# Reshaping a minibinder against a Bacteroidota ferredoxin

The target was a ferredoxin from Bacteroidota, possibly a single domain of the protein.

Target sequence: MINITIIDQDNNEHKIELDENCGLNLMEVCKTNDIDVEGVCGGMALCATCHCLVESNHKLEKKQDAEIAMLNQCFNLEKNSRLSCQIQVSKEIDGLNIRLIGDY

Starting binder sequence: GPPPSRMLAAVKIERDGNLYTVTVRFRLANGKIEVKSTAEFEAEPGEEELVERIVLAYIEEAKREFLRLVEAQ

Co-folded model of the target and the binder:
């Protein structure tokens, strides 16, 4: 089991306990917990509404070209920007803090 | 002087079977300029790379139009 923290766009904090082997990405975690329900990618990796800031010190997997291309379309890009659909649940993200900043 | 109005971008992708619906919205926070476009296309399972290319091309086209309107203001 791992624990993550998600701060939604209303600045509400959600502390979520997850099975590290659940097979979900963080966009799917948000959807199953009714957080930011408008971020609908249909399982795809390209959704600007998945835009989040990683606010903890984790070494995440390198961004793939598709994630970089989508992030480059955003006007509010930050150095710690990721797409939540590109962050897989795993033991390595235990203690992750993210802030959802996608705007629709 | 005051900073220019904040630019906002949103992309929504919906899938129903093989049908994809992409909605792209670029706007100024002050409400004076908005480009909102919706496109539909089909793709087979396993064609995720093609879908990504189509979506990015559509986004780039809408973004180009938006920036053109902002610059003409």
């Amino acid at each position: 089991m791992i624990n993550i923290t998600i701060i939604d766009q209303d600045n509400n904090e959600h502390k979520i306990e997850l099975d590290e082997n659940c097979g979900l990405n963080l966009m799917e975690v948000c959807k199953t917990n009714d957080i930011d329900v408008e971020g609908v990618c249909g399982g795809m990796a390209l959704c600007a509404t998945c835009h989040c800031l990683v606010e903890s010190n984790h070494k995440l997997e390198k961004k793939q070209d598709a994630e970089i291309a989508m992030l480059n379309q955003c006007f509010n890009l930050e150095k710690n920007s990721r797409l939540s659909c590109q962050i897989q649940v795993s033991k390595e993200i235990d203690g992750l803090n993210i802030r959802l900043i996608g705007d629709y | 002087g005051p900073p220019p109005s904040r630019m906002l971008a949103a992309v929504k992708i919906e899938r129903d079977g093989n049908l994809y619906t992409v909605t792209v919205r670029f706007r100024l926070a002050n409400g004076k300029i908005e480009v909102k476009s919706t496109a539909e296309f089909e793709a087979e399972p396993g064609e995720e790379e093609l879908v990504e290319r189509i979506v990015l091309a559509y986004i780039e086209e809408a973004k180009r139009e938006f920036l053109r309107l902002v610059e003409a203001q």

All structures and outcomes described here were predicted by computation, and none was measured in an experiment.

## 1. L56S and F66W

With L56S and F66W in its helix, the binder's predicted affinity held about steady. Neither the starting design nor this variant could be placed reliably on the target, so there were no contacts to compare. The starting design remained the running best.

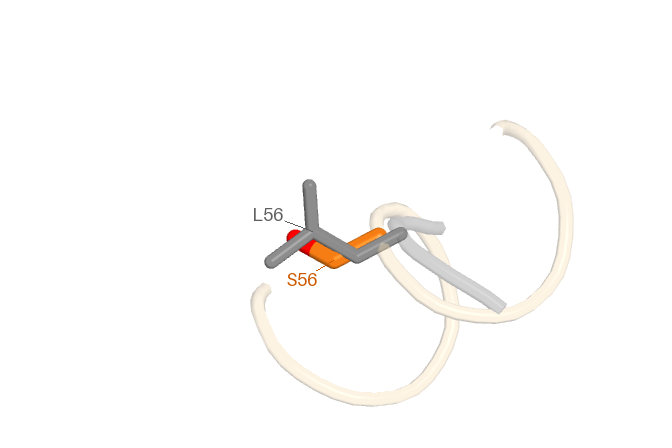
L56S, with the old binder laid onto the new pose, old side chain gray and new orange; target residues, blue in these close-ups, are too distant to appear. Each close-up shows one of several predicted models, with close polar atoms joined by dashes; the text follows the consensus of the predictions, so the two can differ.

## 2. A10P

Given A10P, the binder was predicted to bind worse. Its position on the target was uncertain before and after, so contacts offered no explanation. Proline lacks a backbone NH and may have disturbed the binder's first strand. The swap was dropped.

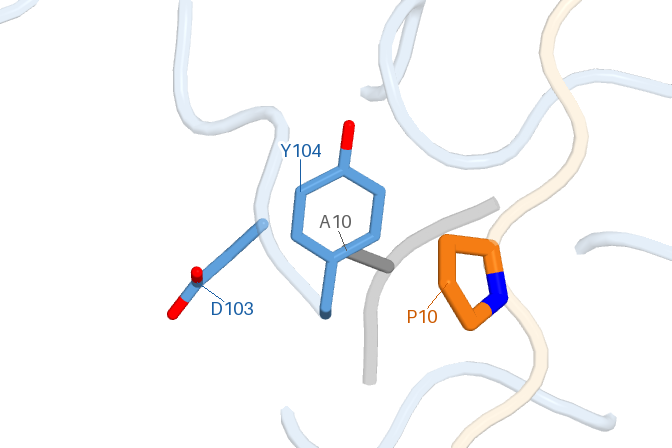
A10P beside the target's Asp103 and Tyr104.

## 3. I13V and E60V

The model estimated that I13V and E60V together left binding about the same. One swap shortened a side chain on the first strand, and the other removed a charge from the helix. The binder still had no dependable placement, and neither was kept.

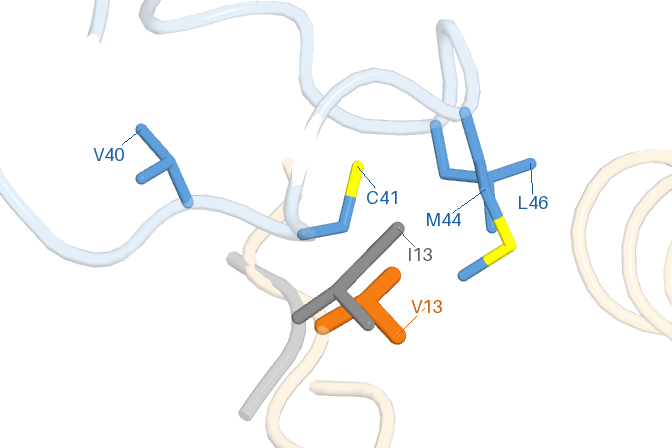
I13V beside the target's Val40, Cys41, Met44 and Leu46.

## 4. I13P

When I13P was applied, predicted binding went up. The binder now docked convincingly, with its Pro13 against the target's Cys41, Leu46 and Cys47. Proline's compact, nonpolar ring restricts the backbone, and may have shaped the first strand to fit this target loop as isoleucine and valine had not. This variant became the running best.

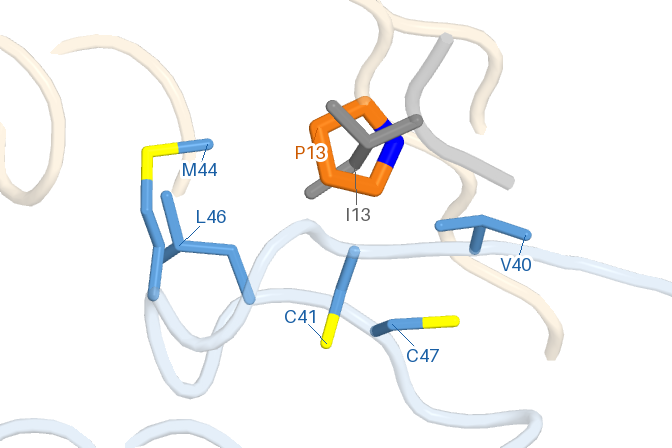
I13P with the target's Val40, Cys41, Met44, Leu46 and Cys47.

## 5. A10S

A10S was tried, and binding dropped in the model. The binder's Ala10 had rested against the target's Tyr104, whereas the serine variant had no reliable docking position. A polar hydroxyl was probably a poor partner for that aromatic side chain. Alanine stayed.

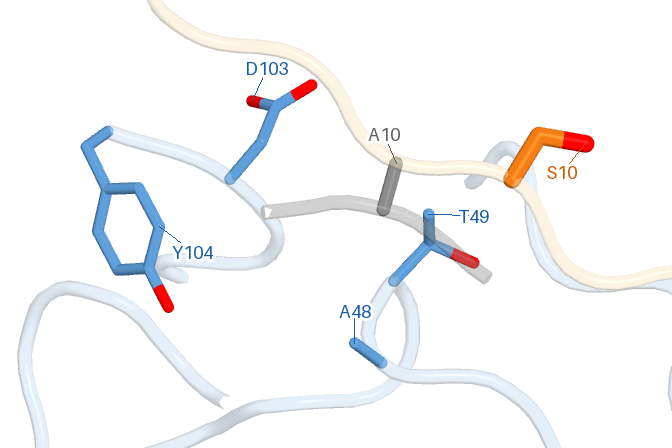
A10S with the target's Ala48, Thr49, Asp103 and Tyr104.

## 6. R27A

After R27A, the modelled interface was plausibly less stable. Arg27, on the binder's second strand, had only grazed the target's Tyr104, yet its removal left the whole placement uncertain. So faint a contact hardly explained the result, though losing a positive charge near the target's acidic end may have mattered. Arginine was retained.

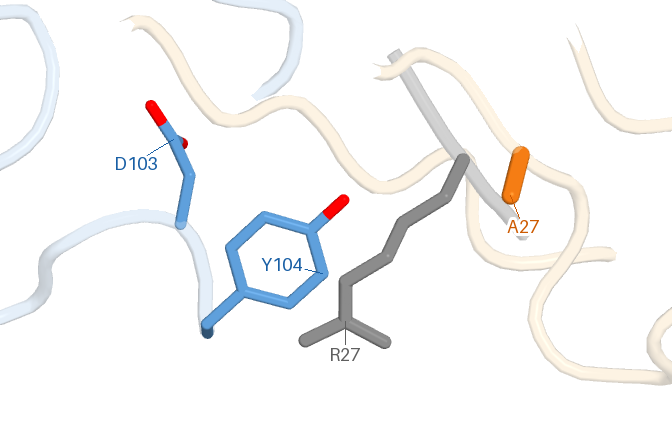
R27A near the target's Asp103 and Tyr104.

## 7. F66Q and L67F

With the binder carrying F66Q and L67F, predicted affinity fell sharply. Its helix residues Phe66 and Leu67 had both pressed against the target's Phe75, and the variant no longer docked reliably. Glutamine made this greasy patch more polar while phenylalanine added bulk, and either could have spoiled the fit. Both swaps were discarded.

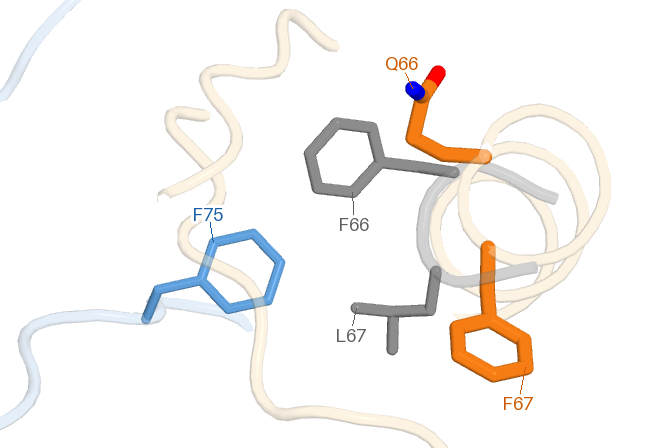
F66Q and L67F by the target's Phe75, with the variant laid onto the earlier design's pose.

## 8. L8E

Given L8E, the binder was expected to bind far worse. Leu8, on its first strand, had lain against the target's Asp103, and with glutamate no trustworthy complex emerged. Repulsion between neighboring negative charges was a likely cause. The running best kept leucine.

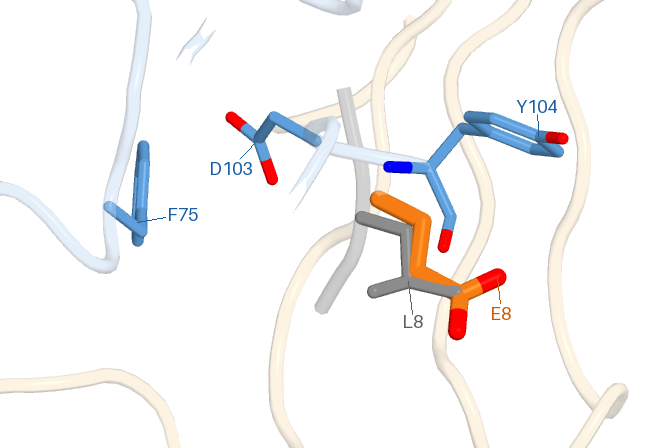
L8E with the target's Phe75, Asp103 and Tyr104.

## 9. V11Q and F26Y

The model estimated that V11Q and F26Y greatly diminished binding. The binder's Val11 had shared a backbone hydrogen bond with the target's Ala48 and nestled against Ala48 and Met70. Phe26, on the binder's second strand, had touched the target's Phe75. Both swaps put polar groups into nonpolar contacts, which may explain why docking became uncertain, but their effects could not be separated. Neither was kept.

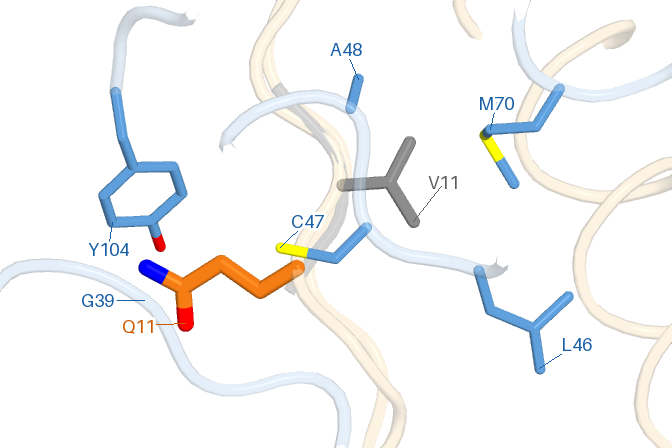
V11Q near the target's Leu46, Cys47, Ala48 and Met70, with the variant laid onto the earlier design's pose.

## 10. K12R and V24I

When K12R and V24I were applied, computed binding went up. The binder's Lys12 had touched the target's Gly39 and Tyr104, and arginine, with its broad, flat tip, reached Thr49 as well. Binder position 24, on the second strand, made no consistent target contact as either residue, while the binder's Val55 lost touch with the target's Leu46.

Arginine's reach or better packing within the binder could have been responsible. Both swaps entered the running best.

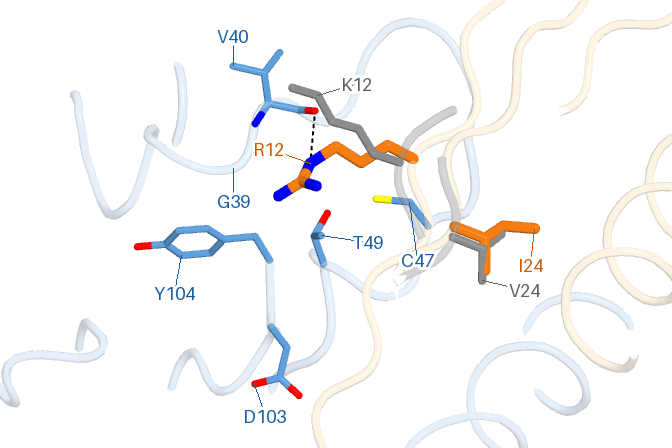
K12R and V24I, with the target's Gly39, Thr49 and Tyr104 among the residues drawn.

## 11. L8W and V11D

L8W and V11D were tried together, and modelled binding dropped steeply, leaving no credible docking position. Tryptophan put a large ring where the binder's Leu8 had met the target's Asp103. Aspartate put a charge where the binder's Val11 had met the target's Ala48 and Met70. That echoed the variant containing V11Q, although neither tested position 11 alone. The pair was set aside.

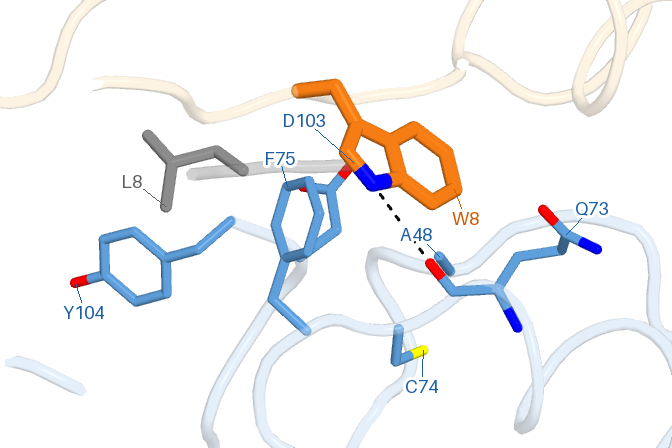
L8W with the target's Phe75, Asp103 and Tyr104 among its neighbors.

## 12. A9G and V51T

After A9G and V51T, the interface was predicted to be much less stable, and the binder's placement became unclear. Its Ala9 had touched the target's Phe75 and hydrogen-bonded through its backbone to Asp103, while Val51 in its helix had leaned on the target's Met44. Glycine may have loosened the strand, and threonine's hydroxyl may have suited methionine poorly. Neither swap was carried forward.

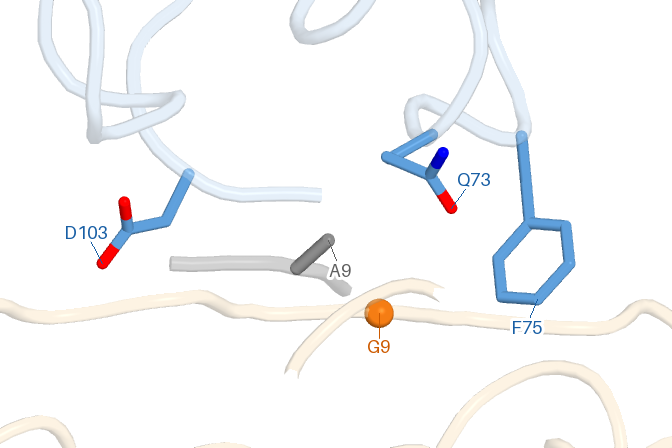
A9G with the target's Gln73, Phe75 and Asp103.

## 13. A10I

With the binder carrying A10I, predicted affinity rose. Alanine had reached only the target's Tyr104, whereas isoleucine lay against Asp103 too. Elsewhere, the binder's Val55 regained contact with the target's Leu46, and its Arg25 gave up a hydrogen bond to the Tyr104 backbone.

Isoleucine favors strands and offers ample nonpolar surface, which could explain why it helped where proline and serine had hurt. This variant became the running best.

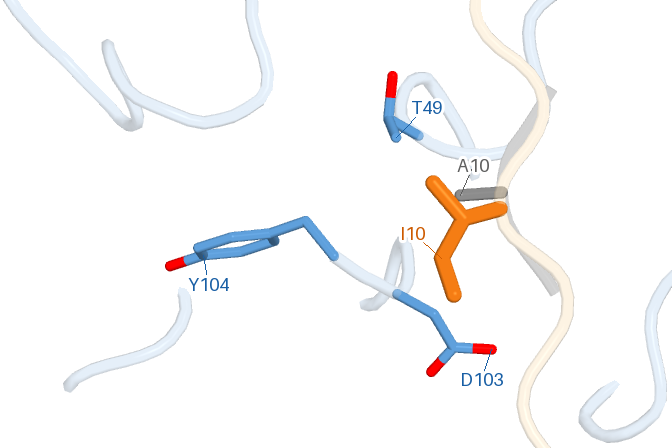
A10I with the target's Thr49, Asp103 and Tyr104.

## 14. V51I

Given V51I, the binder was predicted to bind much worse. Valine had sat against the target's Met44, but isoleucine only brushed Leu46, and the binder shifted. Its Val11 picked up the target's Leu46 and its Glu48 met Met44. However, its Ala9 lost the Phe75 contact and the hydrogen bond to Asp103, and Val11 lost its backbone bond to Ala48.

One extra carbon in the helix apparently sufficed to pull the first strand off its anchors. Valine stayed.

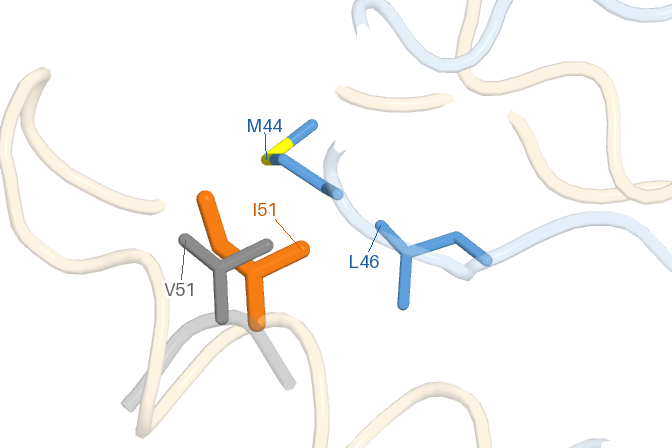
V51I with the target's Met44 and Leu46.

## 15. A39V and E71A

The model estimated that A39V and E71A boosted binding. Neither binder position, 39 on the third strand or 71 in the helix, touched the target consistently before or after. Yet contacts appeared elsewhere: the binder's Pro13 met the target's Val40, its Glu48 met Met44, and its Val51 met Leu46.

The effect was presumably indirect. Valine suits strands and alanine suits helices, so either might have steadied the fold. Both swaps joined the running best.

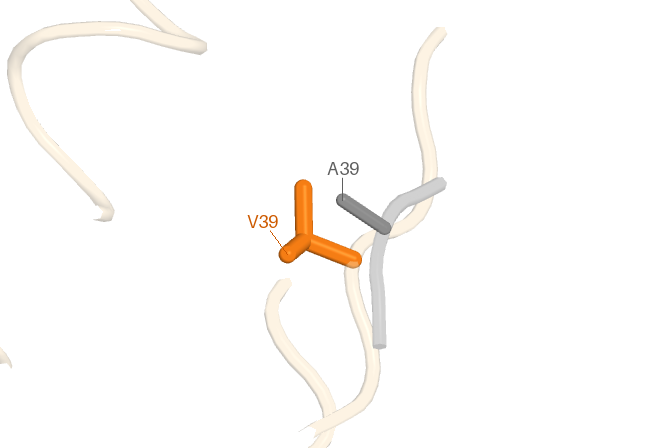
A39V, with no target residue near enough to be drawn.

## 16. R12P and E52L

When R12P and E52L were applied, predicted binding went down sharply. The binder's Arg12 had by now formed a salt bridge with the target's Glu38, while proline instead touched Val40 and Cys41. Glu52, in the binder's helix, had lain against the target's Met44 and Ala66 and hydrogen-bonded to the Ala45 backbone. Leucine touched only Leu46 and Ala66.

The binder also moved, parting its Met7 and Ala9 from the target's Phe75 and its Ile10 from Asp103. Each swap removed a polar anchor, so either could have been responsible, and both were dropped.

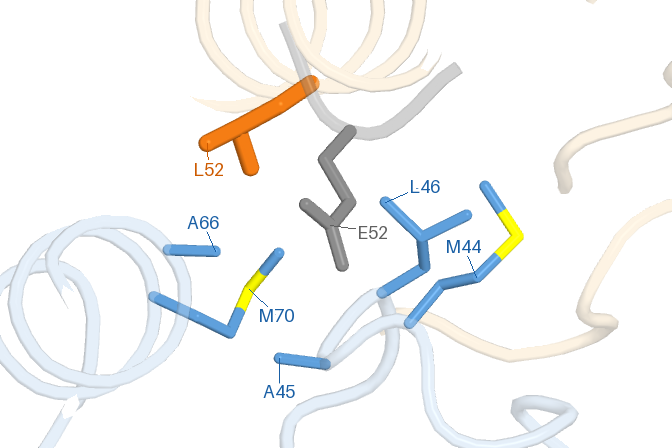
E52L with the target's Met44, Ala45, Leu46, Ala66 and Met70.

## 17. P13L

P13L was tried, and binding dropped heavily in the model. The binder's Pro13 had made a backbone hydrogen bond with the target's Val40 and tucked against Val40, Cys41, Leu46 and Cys47. Leucine reached only Met44. In the binder's helix, Val51, Glu52 and Leu56 also lost contact with the target's Leu46, Met44 and Gln73, respectively.

Since isoleucine and valine had not matched proline either, its ring and backbone shape probably mattered more than greasiness. Proline was retained.

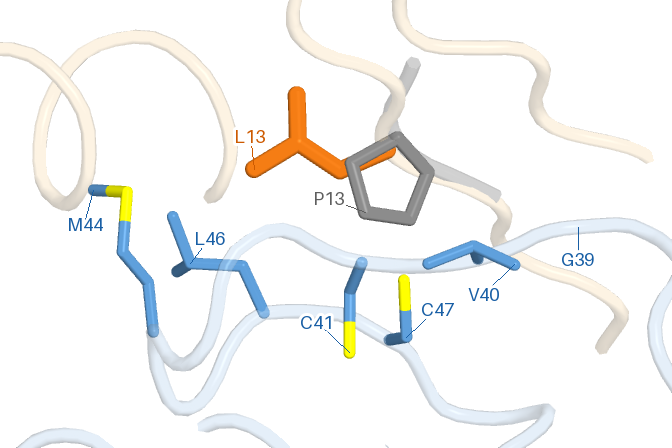
P13L with the target's Val40, Cys41, Met44, Leu46 and Cys47.

## 18. M7W and V51Y

After M7W and V51Y, the modelled interface was far less stable, with no dependable placement. Met7, on the binder's first strand, had touched the target's Phe75, and the binder's Val51 had fitted against Met44 and Leu46. Either large ring could have caused crowding, and V51I had already suggested little spare room at position 51. The running best was unchanged.

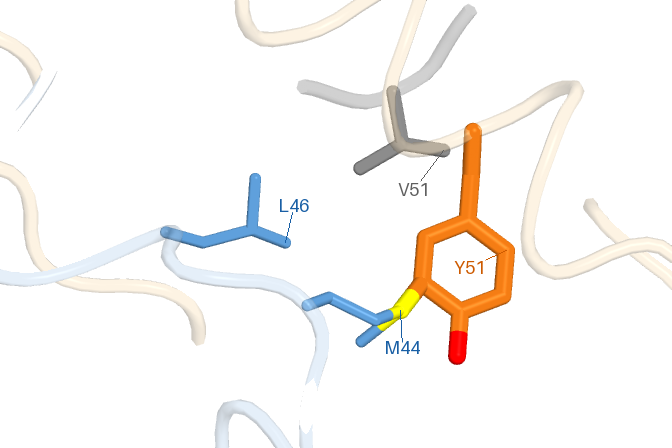
V51Y with the target's Met44 and Leu46.

## 19. R6N and V55I

With the binder carrying R6N and V55I, predicted affinity fell a long way. Arg6, in a binder loop, had formed a salt bridge with the target's Asp103, whereas the shorter, neutral asparagine made no lasting contact. In the binder's helix, Ile55 touched the target's Leu46 as valine had.

The binder's Pro13 gained Met44 but lost Val40, and its Arg12 separated from the target's Glu38. The lost salt bridges plausibly hurt, though the extra bulk at position 55 may have contributed. Neither swap was kept.

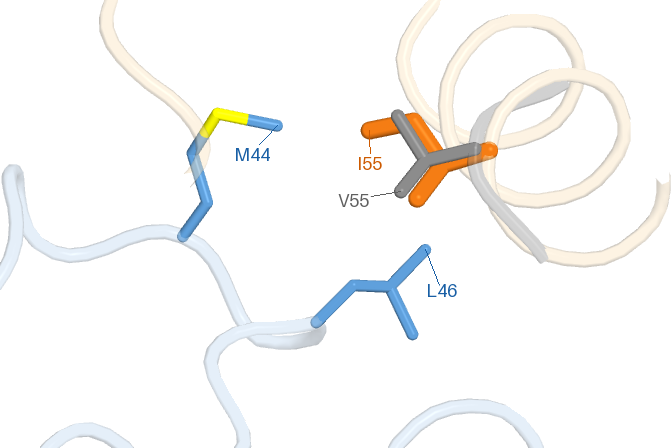
V55I with the target's Met44 and Leu46.

## What this target wants from a binder

The best design overall was variant 15, which carried A10I, K12R, P13 in place of isoleucine (I13P), V24I, A39V and E71A. It was predicted to bind far better than the starting design, with a confidently modelled interface.

Final binder sequence: GPPPSRMLAIVRPERDGNLYTVTIRFRLANGKIEVKSTVEFEAEPGEEELVERIVLAYIEEAKREFLRLVAAQ

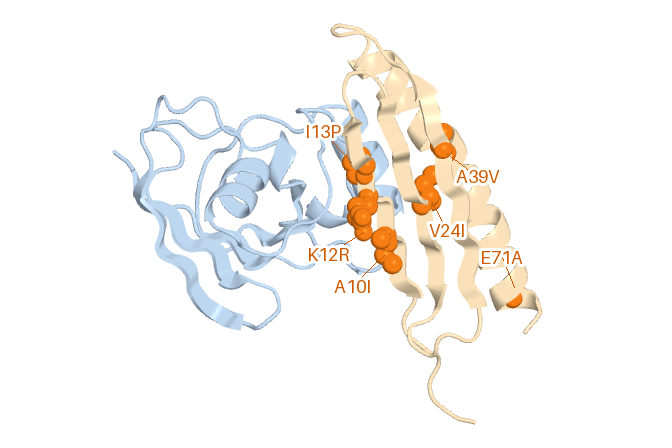
The whole final complex, with the target pale blue, the binder pale orange and side chains that differ from the start as orange spheres.

The predictions favored an interface led by the binder's first strand, with backbone hydrogen bonds from Ala9, Val11 and Pro13 to the target's Asp103, Ala48 and Val40. Single swaps supported proline at position 13, isoleucine at 10 and leucine over glutamate at 8. They also supported Arg27, which ended up hydrogen-bonded to the backbone of the target's Tyr104.

Nonpolar side chains covered the target's greasy patches. The binder's Met7, Ala9, Phe26, Phe66 and Leu67 surrounded the target's Phe75, its Val11 and Ile59 met Met70, and its Val51 and Val55 met Leu46, with valine preferred at 51. Polar anchors, supported only by paired swaps, completed the fit: the binder's Arg6 and Arg12 paired with the target's Asp103 and Glu38, and its Glu52 bonded to the Ala45 backbone.

The predictions argued against negative charge beside the target's Asp103, proline or serine at binder position 10, and extra bulk at 51. More tentatively, they disfavored losing the salt bridges or placing polar groups against the target's Phe75 and Met70.